# Side-chain changes in a minibinder against a putative bacterial restriction endonuclease domain

The target is a bacterial protein containing a putative restriction endonuclease domain: MSDIFNGELTDKENLGALHGYTCSLLVMALMNYILPRELGIILDSSTAFTMKNGNKRSPDISFASRDKLKGLTELPDGFLDGSPDLAIEVLSPNNTIAEIDQKIVEYFENGSRLVWVINLKLRYVLVYRSALEPDRLLKQSDSLRW

The starting binder has 70 residues: MTPEEILEALDNADDEEQREIIDELNAEYKRILKAIGESGDDDENRESQAELKAMLKLFAELQFRRFRRR

Predicted complex (target, then binder):
């Protein structure tokens, strides 16, 4: 976590690279936690989830639990039905609040149990356990829990 | 090594050998990320970005295989 917030890529010219770099570091950190515990899988933004209304959403990072993966003999190339158990959105400077709020509502309506919204510029994490409002605001030194 | 060769090696490894292979993959992933962060040049980053994407796909497959073993 601290490496993400202390990254050398806080320069304005490289804000897009900071987003990609941060997402990549977070995938690695989460995968290293999940893998020895065999809880499910961590996925990057190349995986999309199909919502009940047909919308397709690709969280920056997602976690799919044993229940979500039940019955699969291989990872599908493309899409999983419903939302991941955890969806993580890493804000870029061009994201609007309305866009993020809409995604959060869709994730919870489609089966997510937890959503993290990461603000790299202001160095905080919003933890949502429901679509209404975030339950917690975590700062750089805090621990993220499942 | 190719992604397929790495996955085959992990399938044949005991728990300690798997941990060692995963540690090497994590080190390679960090090296690739460092190369991307140090370069501002698209041409220099194109190969590293492809390597990163390949490693992310490998990580997803690795997680799925370990999950399926149970």
């Amino acid at each position: 976590m601290s490496d993400i917030f202390n990254g050398e890529l806080t320069d304005k010219e490289n804000l897009g690279a900071l987003h990609g770099y941060t997402c990549s570091l977070l995938v690695m950190a989460l995968m290293n936690y999940i893998l020895p515990r065999e809880l499910g899988i961590i996925l990057d933004s190349s995986t999309a989830f199909t919502m009940k209304n047909g919308n397709k959403r690709s969280p920056d990072i997602s976690f799919a639990s044993r229940d979500k993966l039940k019955g699969l003999t291989e990872l599908p190339d493309g899409f999983l039905d419903g939302s991941p158990d955890l969806a993580i959105e890493v804000l870029s400077p061009n994201n609007t609040i309305a866009e993020i709020d809409q995604k959060i509502v869709e994730y919870f309506e489609n089966g997510s149990r937890l959503v993290w919204v990461i603000n790299l510029k202001l160095r905080y994490v919003l933890v949502y356990r429901s679509a209404l409002e975030p339950d917690r605001l975590l700062k750089q030194s805090d621990s993220l829990r499942w | 090594m190719t992604p397929e060769e790495i996955l085959e090696a992990l399938d044949n490894a005991d728990d300690e050998e798997q941990r060692e292979i995963i540690d090497e993959l994590n080190a390679e992933y960090k090296r690739i990320l460092k190369a991307i962060g140090e370069s501002g040049d698209d041409d220099e980053n194109r190969e590293s970005q492809a390597e990163l994407k390949a490693m992310l796909k490998l990580f997803a497959e690795l997680q799925f295989r370990r999950f399926r073993r149970r």

The site includes a largely hydrophobic helical stretch of the target (Gly20 to Pro36), a strand (Gly40 to Asp44), and nearby residues including Glu38, Arg66, Leu69 and the Leu72 to Leu75 loop. All structures and binding effects here are computed, not measured. The starting binder, the first lead, has no reliable pose. Mutations always refer to the binder.

## 1. Leu33 to Tyr, Ala60 to Lys

Leu33 in helix 2 and Ala60 in helix 3 have no dependable contacts. In our computational screen, the pair is predicted to weaken binding. The variant also lacks a settled pose, so contacts cannot explain the decline.

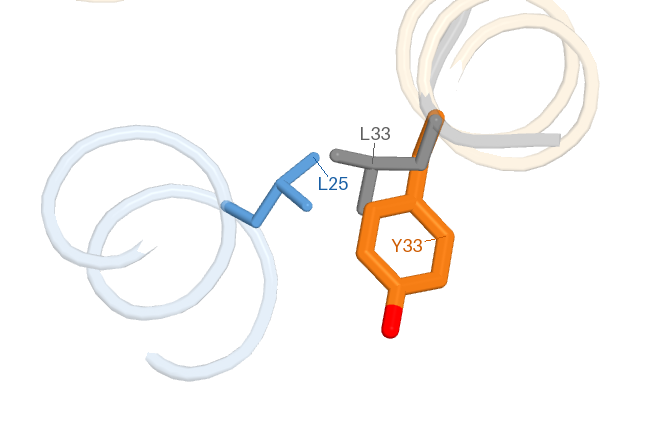
Leu33 to Tyr near target Leu25, with the old binder overlaid on the new pose (old side chain gray, new orange, target blue). Dashes in these pictures mark polar contacts in a single prediction; only those that persist from model to model count as bonds in the text.

## 2. Leu56 to Tyr, Ala60 to Ile, Arg66 to Asn

All three positions lie in helix 3, without assignable partners. The bottom line is poorer predicted binding. Placement remains uncertain, and the added bulk cannot be separated from the lost charge.

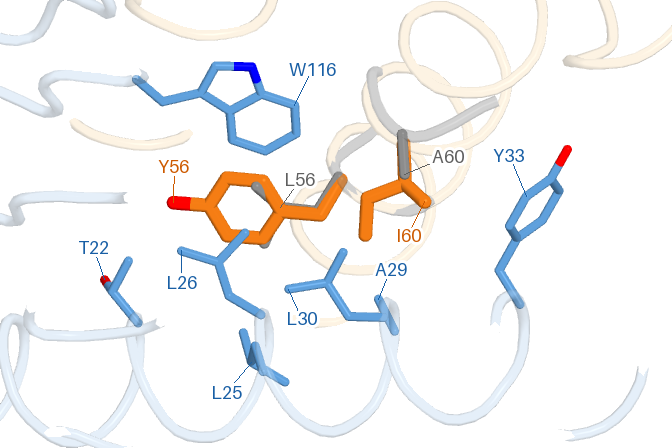
Leu56 to Tyr and Ala60 to Ile near target Leu25, Leu26 and Tyr33, with the old binder overlaid on the new pose.

## 3. Arg66 to His

Arg66, still without a defined partner, changes alone to a shorter, mostly neutral residue. The variant's predicted binding underperforms the current lead. No trustworthy pose emerges to show why, and the starting sequence is retained.

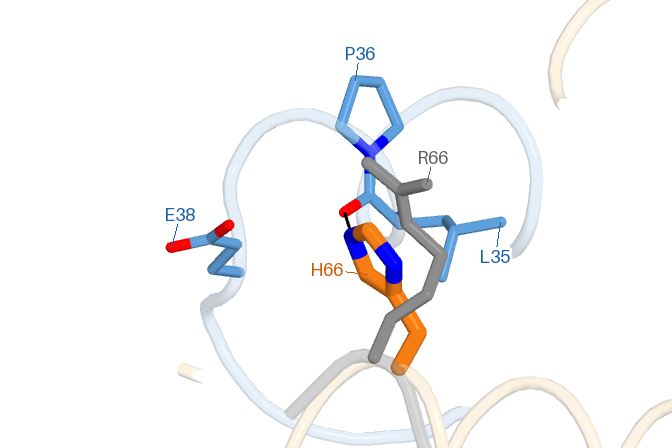
Arg66 to His near target Leu35, Pro36 and Glu38.

## 4. Phe67 to Leu, Arg70 to Gln

Phe67 lies late in helix 3 and Arg70 in the terminal loop, neither with established contacts. The computed verdict is improved binding, and this variant becomes the current lead.

A defined pose appears, with Leu67 against target Glu38 and Gly40, and Gln70 against Glu38. Leucine may fit this surface better than a rigid ring, although neither mutation is tested alone.

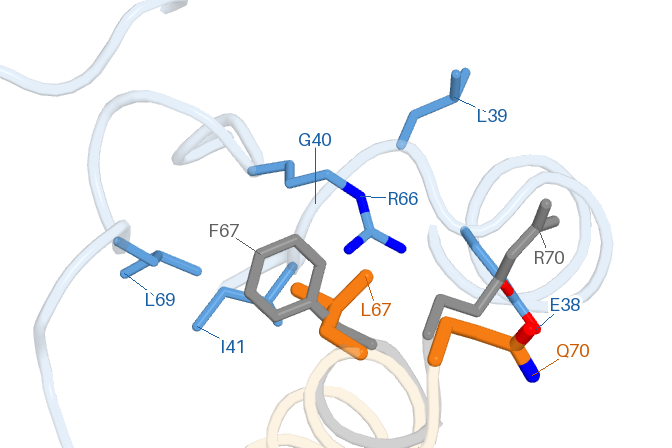
Phe67 to Leu and Arg70 to Gln near target Glu38, Gly40 and Arg66.

## 5. Gln63 to Met

Gln63 in helix 3 rests against target Met31 and Ile41 and hydrogen-bonds to the backbone of Ile42. With this mutation, predicted binding is greatly diminished, and the pose becomes unreliable. Methionine has similar reach but no amide, suggesting that this position needs to satisfy polar backbone groups.

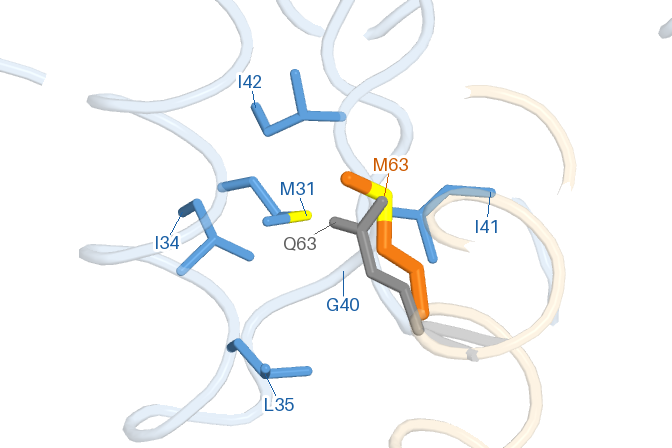
Gln63 to Met near target Met31, Ile41 and Ile42, overlaid on the earlier pose.

## 6. Tyr29 to Phe, Phe64 to His, Leu67 to Ile

Tyr29 in helix 2 touches target Ser24 and Met28 and hydrogen-bonds to the Ser24 backbone. In helix 3, Phe64 lies along target Leu72 to Leu75, and Leu67 meets Glu38 and Gly40.

The combination appears highly detrimental to predicted binding, leaving no dependable pose. The missing hydroxyl, the more polar ring or the altered branching could each contribute.

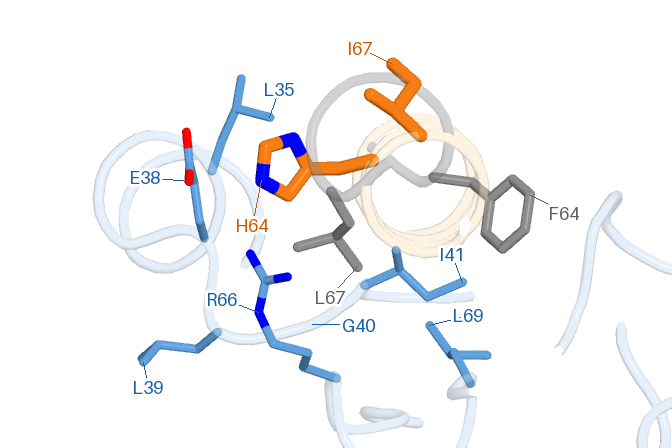
Phe64 to His and Leu67 to Ile near target Glu38, Gly40 and Leu69, overlaid on the earlier pose.

## 7. Tyr29 to Arg

Tyr29, which contacts target Ser24 and Met28, now changes alone. Our screen predicts that arginine weakens binding sharply, and the binder loses its defined placement. A flexible, charged chain is probably a poor substitute for a ring beside methionine.

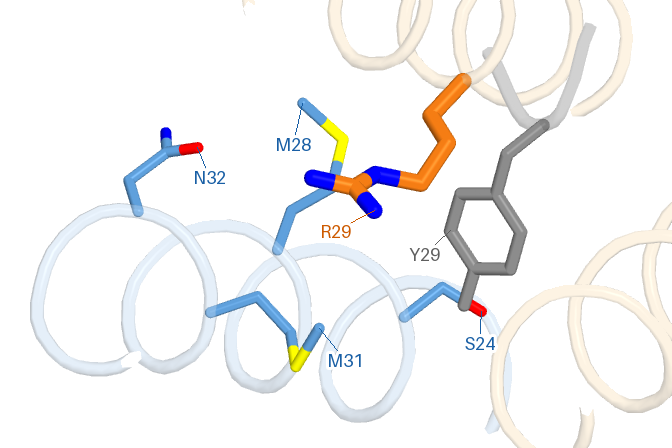
Tyr29 to Arg near target Ser24 and Met28.

## 8. Asn26 to Phe, Lys53 to His, Gln63 to Leu

Asn26 in helix 2 touches target Met28 and hydrogen-bonds to Asn32. Lys53 in helix 3 only grazes target Asp44 and Ser45, while Gln63 bonds to the Ile42 backbone.

The net result is much poorer predicted binding, with no settled pose. Losing the Gln63 amide is a plausible cause, given variant 5, but is not isolated here.

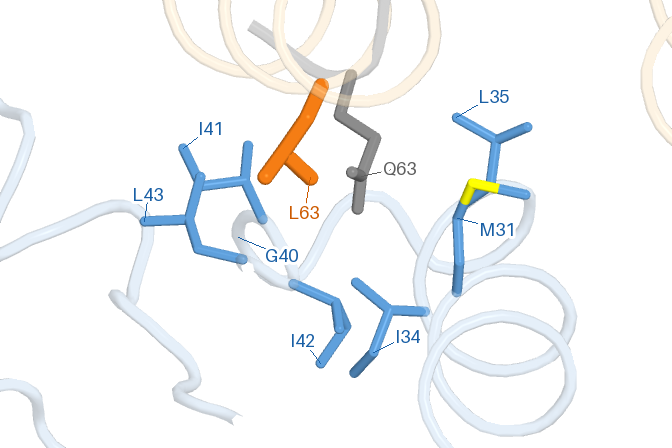
Gln63 to Leu near target Met31, Ile41 and Ile42, overlaid on the earlier pose.

## 9. Tyr29 to Asn

Asparagine replaces the ring that lies against target Ser24 and Met28. The variant's modelled binding falls far below the current lead's, and its pose is uncertain. Asparagine can donate hydrogen bonds, but likely lacks tyrosine's reach and packing surface.

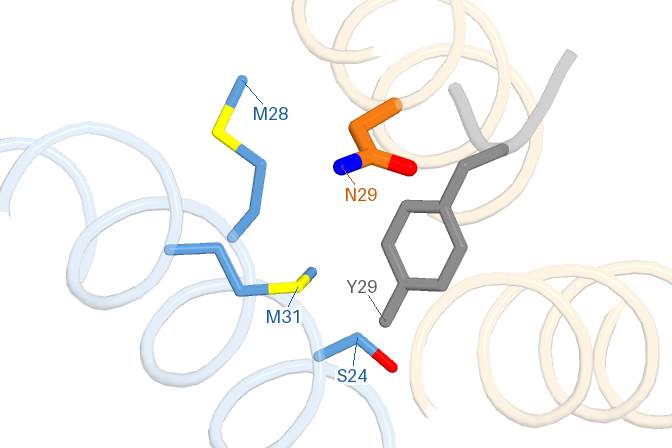
Tyr29 to Asn near target Ser24 and Met28.

## 10. Leu56 to Arg, Leu67 to Lys, Gln70 to His

Leu56 touches target Asp44, Leu67 meets Glu38 and Gly40, and Gln70 rests on Glu38. The verdict from the model is worsened binding, so the set is dropped.

Arg56 forms a salt bridge with target Asp44, hydrogen-bonds to Ser24 and touches Val27. Lys67, however, shifts to target Arg66 and Leu69, placing like charges together, and His70 has no lasting partner. These changes near the C-terminus may outweigh the new bonds.

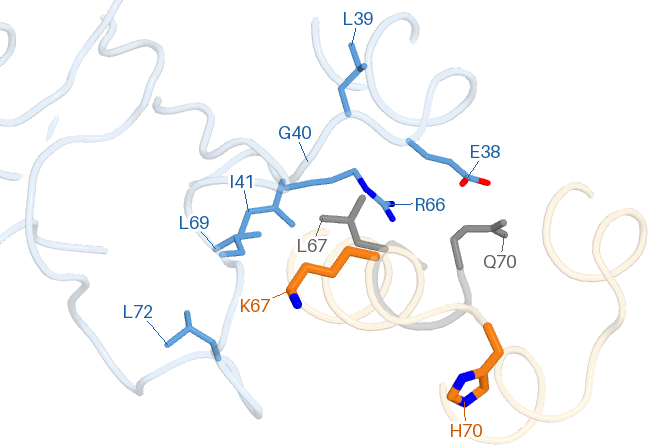
Leu67 to Lys and Gln70 to His near target Glu38, Arg66 and Leu69.

## 11. Phe64 to Asn

Phe64 covers target Leu72, Thr73, Glu74 and Leu75. In the asparagine mutant, computed binding is severely diminished and no reliable pose remains. Together with variant 6, this suggests that the leucine-containing loop prefers a large nonpolar partner.

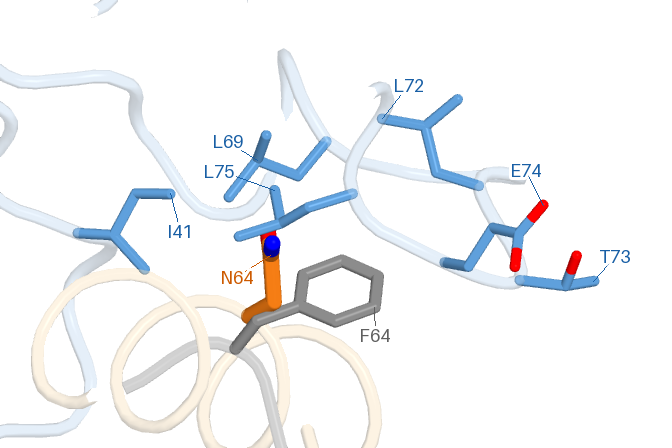
Phe64 to Asn near target Leu69, Leu72 and Leu75, overlaid on the earlier pose.

## 12. Leu56 to Arg

Leu56, a nonpolar residue against the acidic target Asp44, changes alone. Arginine appears beneficial to predicted binding and is carried forward.

Arg56 again pairs with target Asp44, hydrogen-bonds to Ser24 and contacts Val27, while binder Gln49 also bonds to Ser24. Charge complementarity probably explains the gain. The decline in variant 10 therefore points to Lys67, His70 or both.

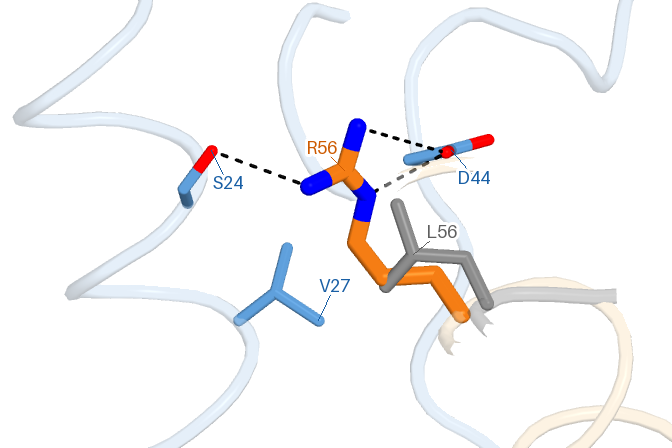
Leu56 to Arg near target Ser24, Val27 and Asp44.

## 13. Leu10 to His

Leu10 in helix 1 has no persistent contact with the target. Our screen predicts that histidine strengthens binding, and this variant becomes the current lead.

His10 also stays off the interface, so any effect is presumably indirect. Binder Asn26 gains contact with target Leu35, Tyr29 with Val27, and Lys30 hydrogen-bonds to Asn32. Binder Tyr29 stops packing against target Ser24, Leu62 leaves Leu35, and Gln63 loses its Ile42 bond, which thus seems dispensable.

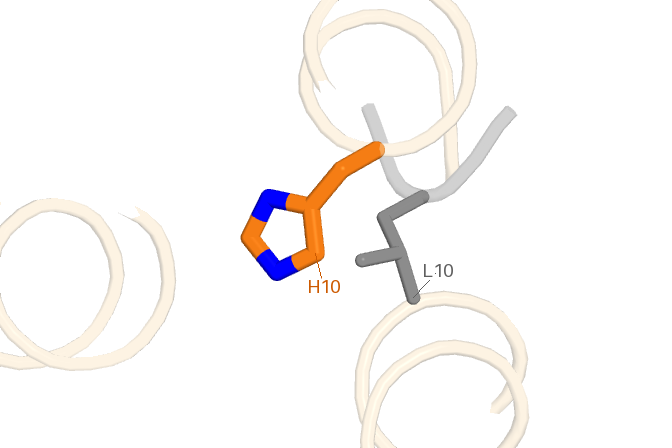
Leu10 to His, with no target residue close enough to draw.

## 14. Leu52 to Met, Gln70 to Leu

Leu52 in helix 3 brushes target Ser24, and Gln70 now hydrogen-bonds to target Glu38 and Arg66. The bottom line for this pair is poorer predicted binding.

Met52 sits more firmly against target Ser24, but Leu70 only skims its charged neighbours, and binder Gln49 loses a bond to the target Gly20 backbone. The extra packing probably fails to compensate for the lost polar contacts.

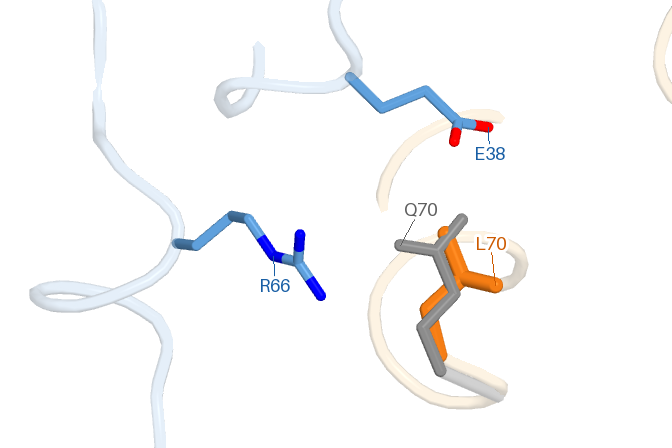
Gln70 to Leu near target Glu38 and Arg66.

## 15. Tyr29 to Glu

In the current lead, Tyr29 bonds to the target Ser24 backbone and lies against Val27 and Met28. The glutamate variant substantially underperforms that lead in predicted binding.

Glu29 retains only target Met28. Binder Asn26, Lys30 and Leu33 also lose contacts, and gains elsewhere, including a salt bridge from binder Arg69 to target Glu38, do not compensate. A carboxylate likely suits neither the nonpolar patch nor a backbone carbonyl.

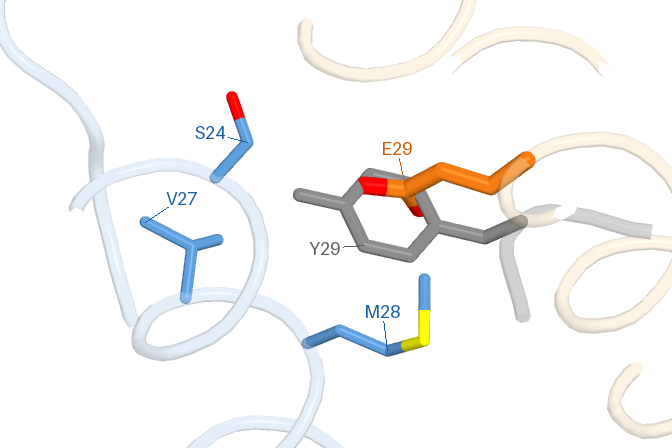
Tyr29 to Glu near target Ser24, Val27 and Met28.

## 16. Tyr29 to Ile, Leu52 to Tyr

Tyr29 spans target Ser24, Val27 and Met28, whereas Leu52 scarcely reaches Ser24. The computed verdict is greatly worsened binding.

Ile29 touches only target Met28. Tyr52 settles against Ser24, while binder Gln49 loses its bonds to Gly20 and Ser24, and Arg56 its packing with Asp44. Hydrophobicity alone seems insufficient at position 29, though crowding by Tyr52 may contribute.

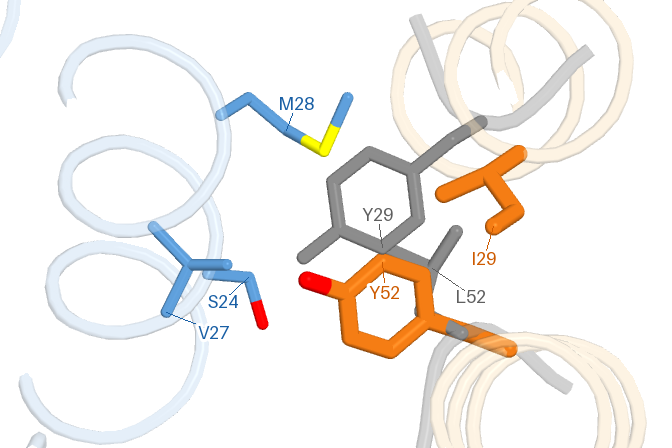
Tyr29 to Ile and Leu52 to Tyr near target Ser24, Val27 and Met28.

## 17. Arg66 to His, Arg68 to Ala

In helix 3, binder Arg66 forms a salt bridge with target Glu38, and Arg68 touches Thr73. Predicted binding is roughly preserved in this mutant, and the current lead stays.

His66 hydrogen-bonds to target Glu38 and rests against it, perhaps standing in for the salt bridge. Ala68 loses contact, and the bonds from binder Gln49 to target Gly20 and from Gln70 to target Arg66 disappear at little apparent net cost.

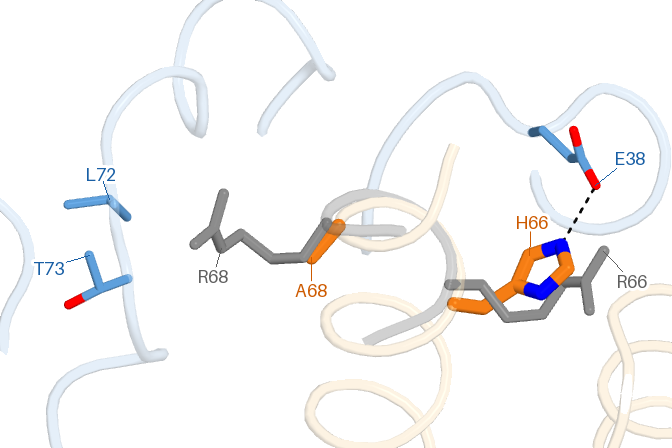
Arg66 to His and Arg68 to Ala near target Glu38, Leu72 and Thr73.

## 18. Asn26 to Phe, Phe59 to Leu, Arg66 to His

Asn26 touches target Leu35, Phe59 in helix 3 meets Met31, and binder Arg66 pairs with Glu38. The combination appears beneficial to modelled binding and is retained.

Phe26 spreads across target Met28, Met31, Asn32 and Leu35. Leu59 keeps Met31, His66 bonds to Glu38, and Gln63 gains a bond to the Leu35 backbone, while binder Ile22 leaves Leu35. Broader nonpolar coverage by Phe26 is a plausible explanation, but no variant isolates it.

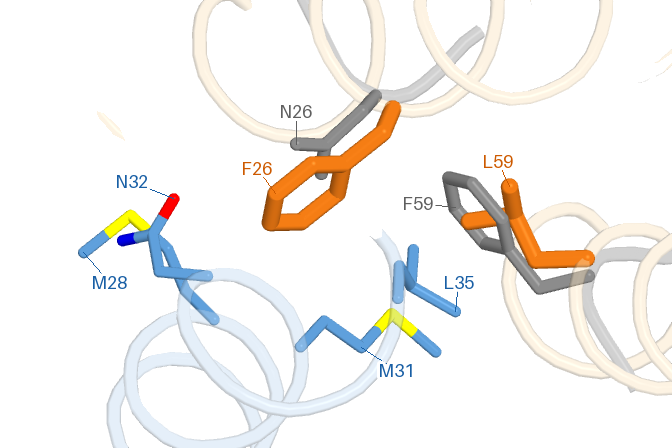
Asn26 to Phe and Phe59 to Leu near target Met28, Met31, Asn32 and Leu35.

## The best design and the target's preferences

Variant 18 is the best design, with a confidently modelled interface and far better predicted binding than the start: MTPEEILEAHDNADDEEQREIIDELFAEYKRILKAIGESGDDDENRESQAELKAMRKLLAELQFRHLRRQ

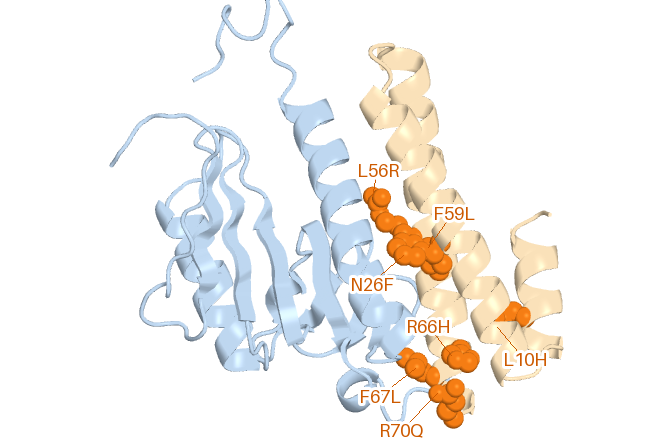
The final complex, with the target pale blue, the binder pale orange and side chains that differ from the start as orange spheres.

The predictions favor nonpolar coverage of the target helix, supplied by binder Phe26, Tyr29, Leu33, Ile36 and Leu59. Tyr29 has the strongest support, probably because it combines ring packing with a backbone hydrogen bond. Position 64 favors a large hydrophobic group against target Leu69 and the Leu72 to Leu75 loop, and position 67 suits leucine beside Gly40.

Polar target groups favor matched binder partners: Arg56 for Asp44, Gln63 for the Leu35 and Gly40 backbone, and Gln70 for Glu38. Histidine at 66 is accommodated in the docked design, though unfavorable in the starting sequence, and His10 helps from outside the interface. The predictions argue against replacing Tyr29, removing the Gln63 amide or putting a small polar residue at 64, and, less directly, against lysine at 67 or leucine at 70.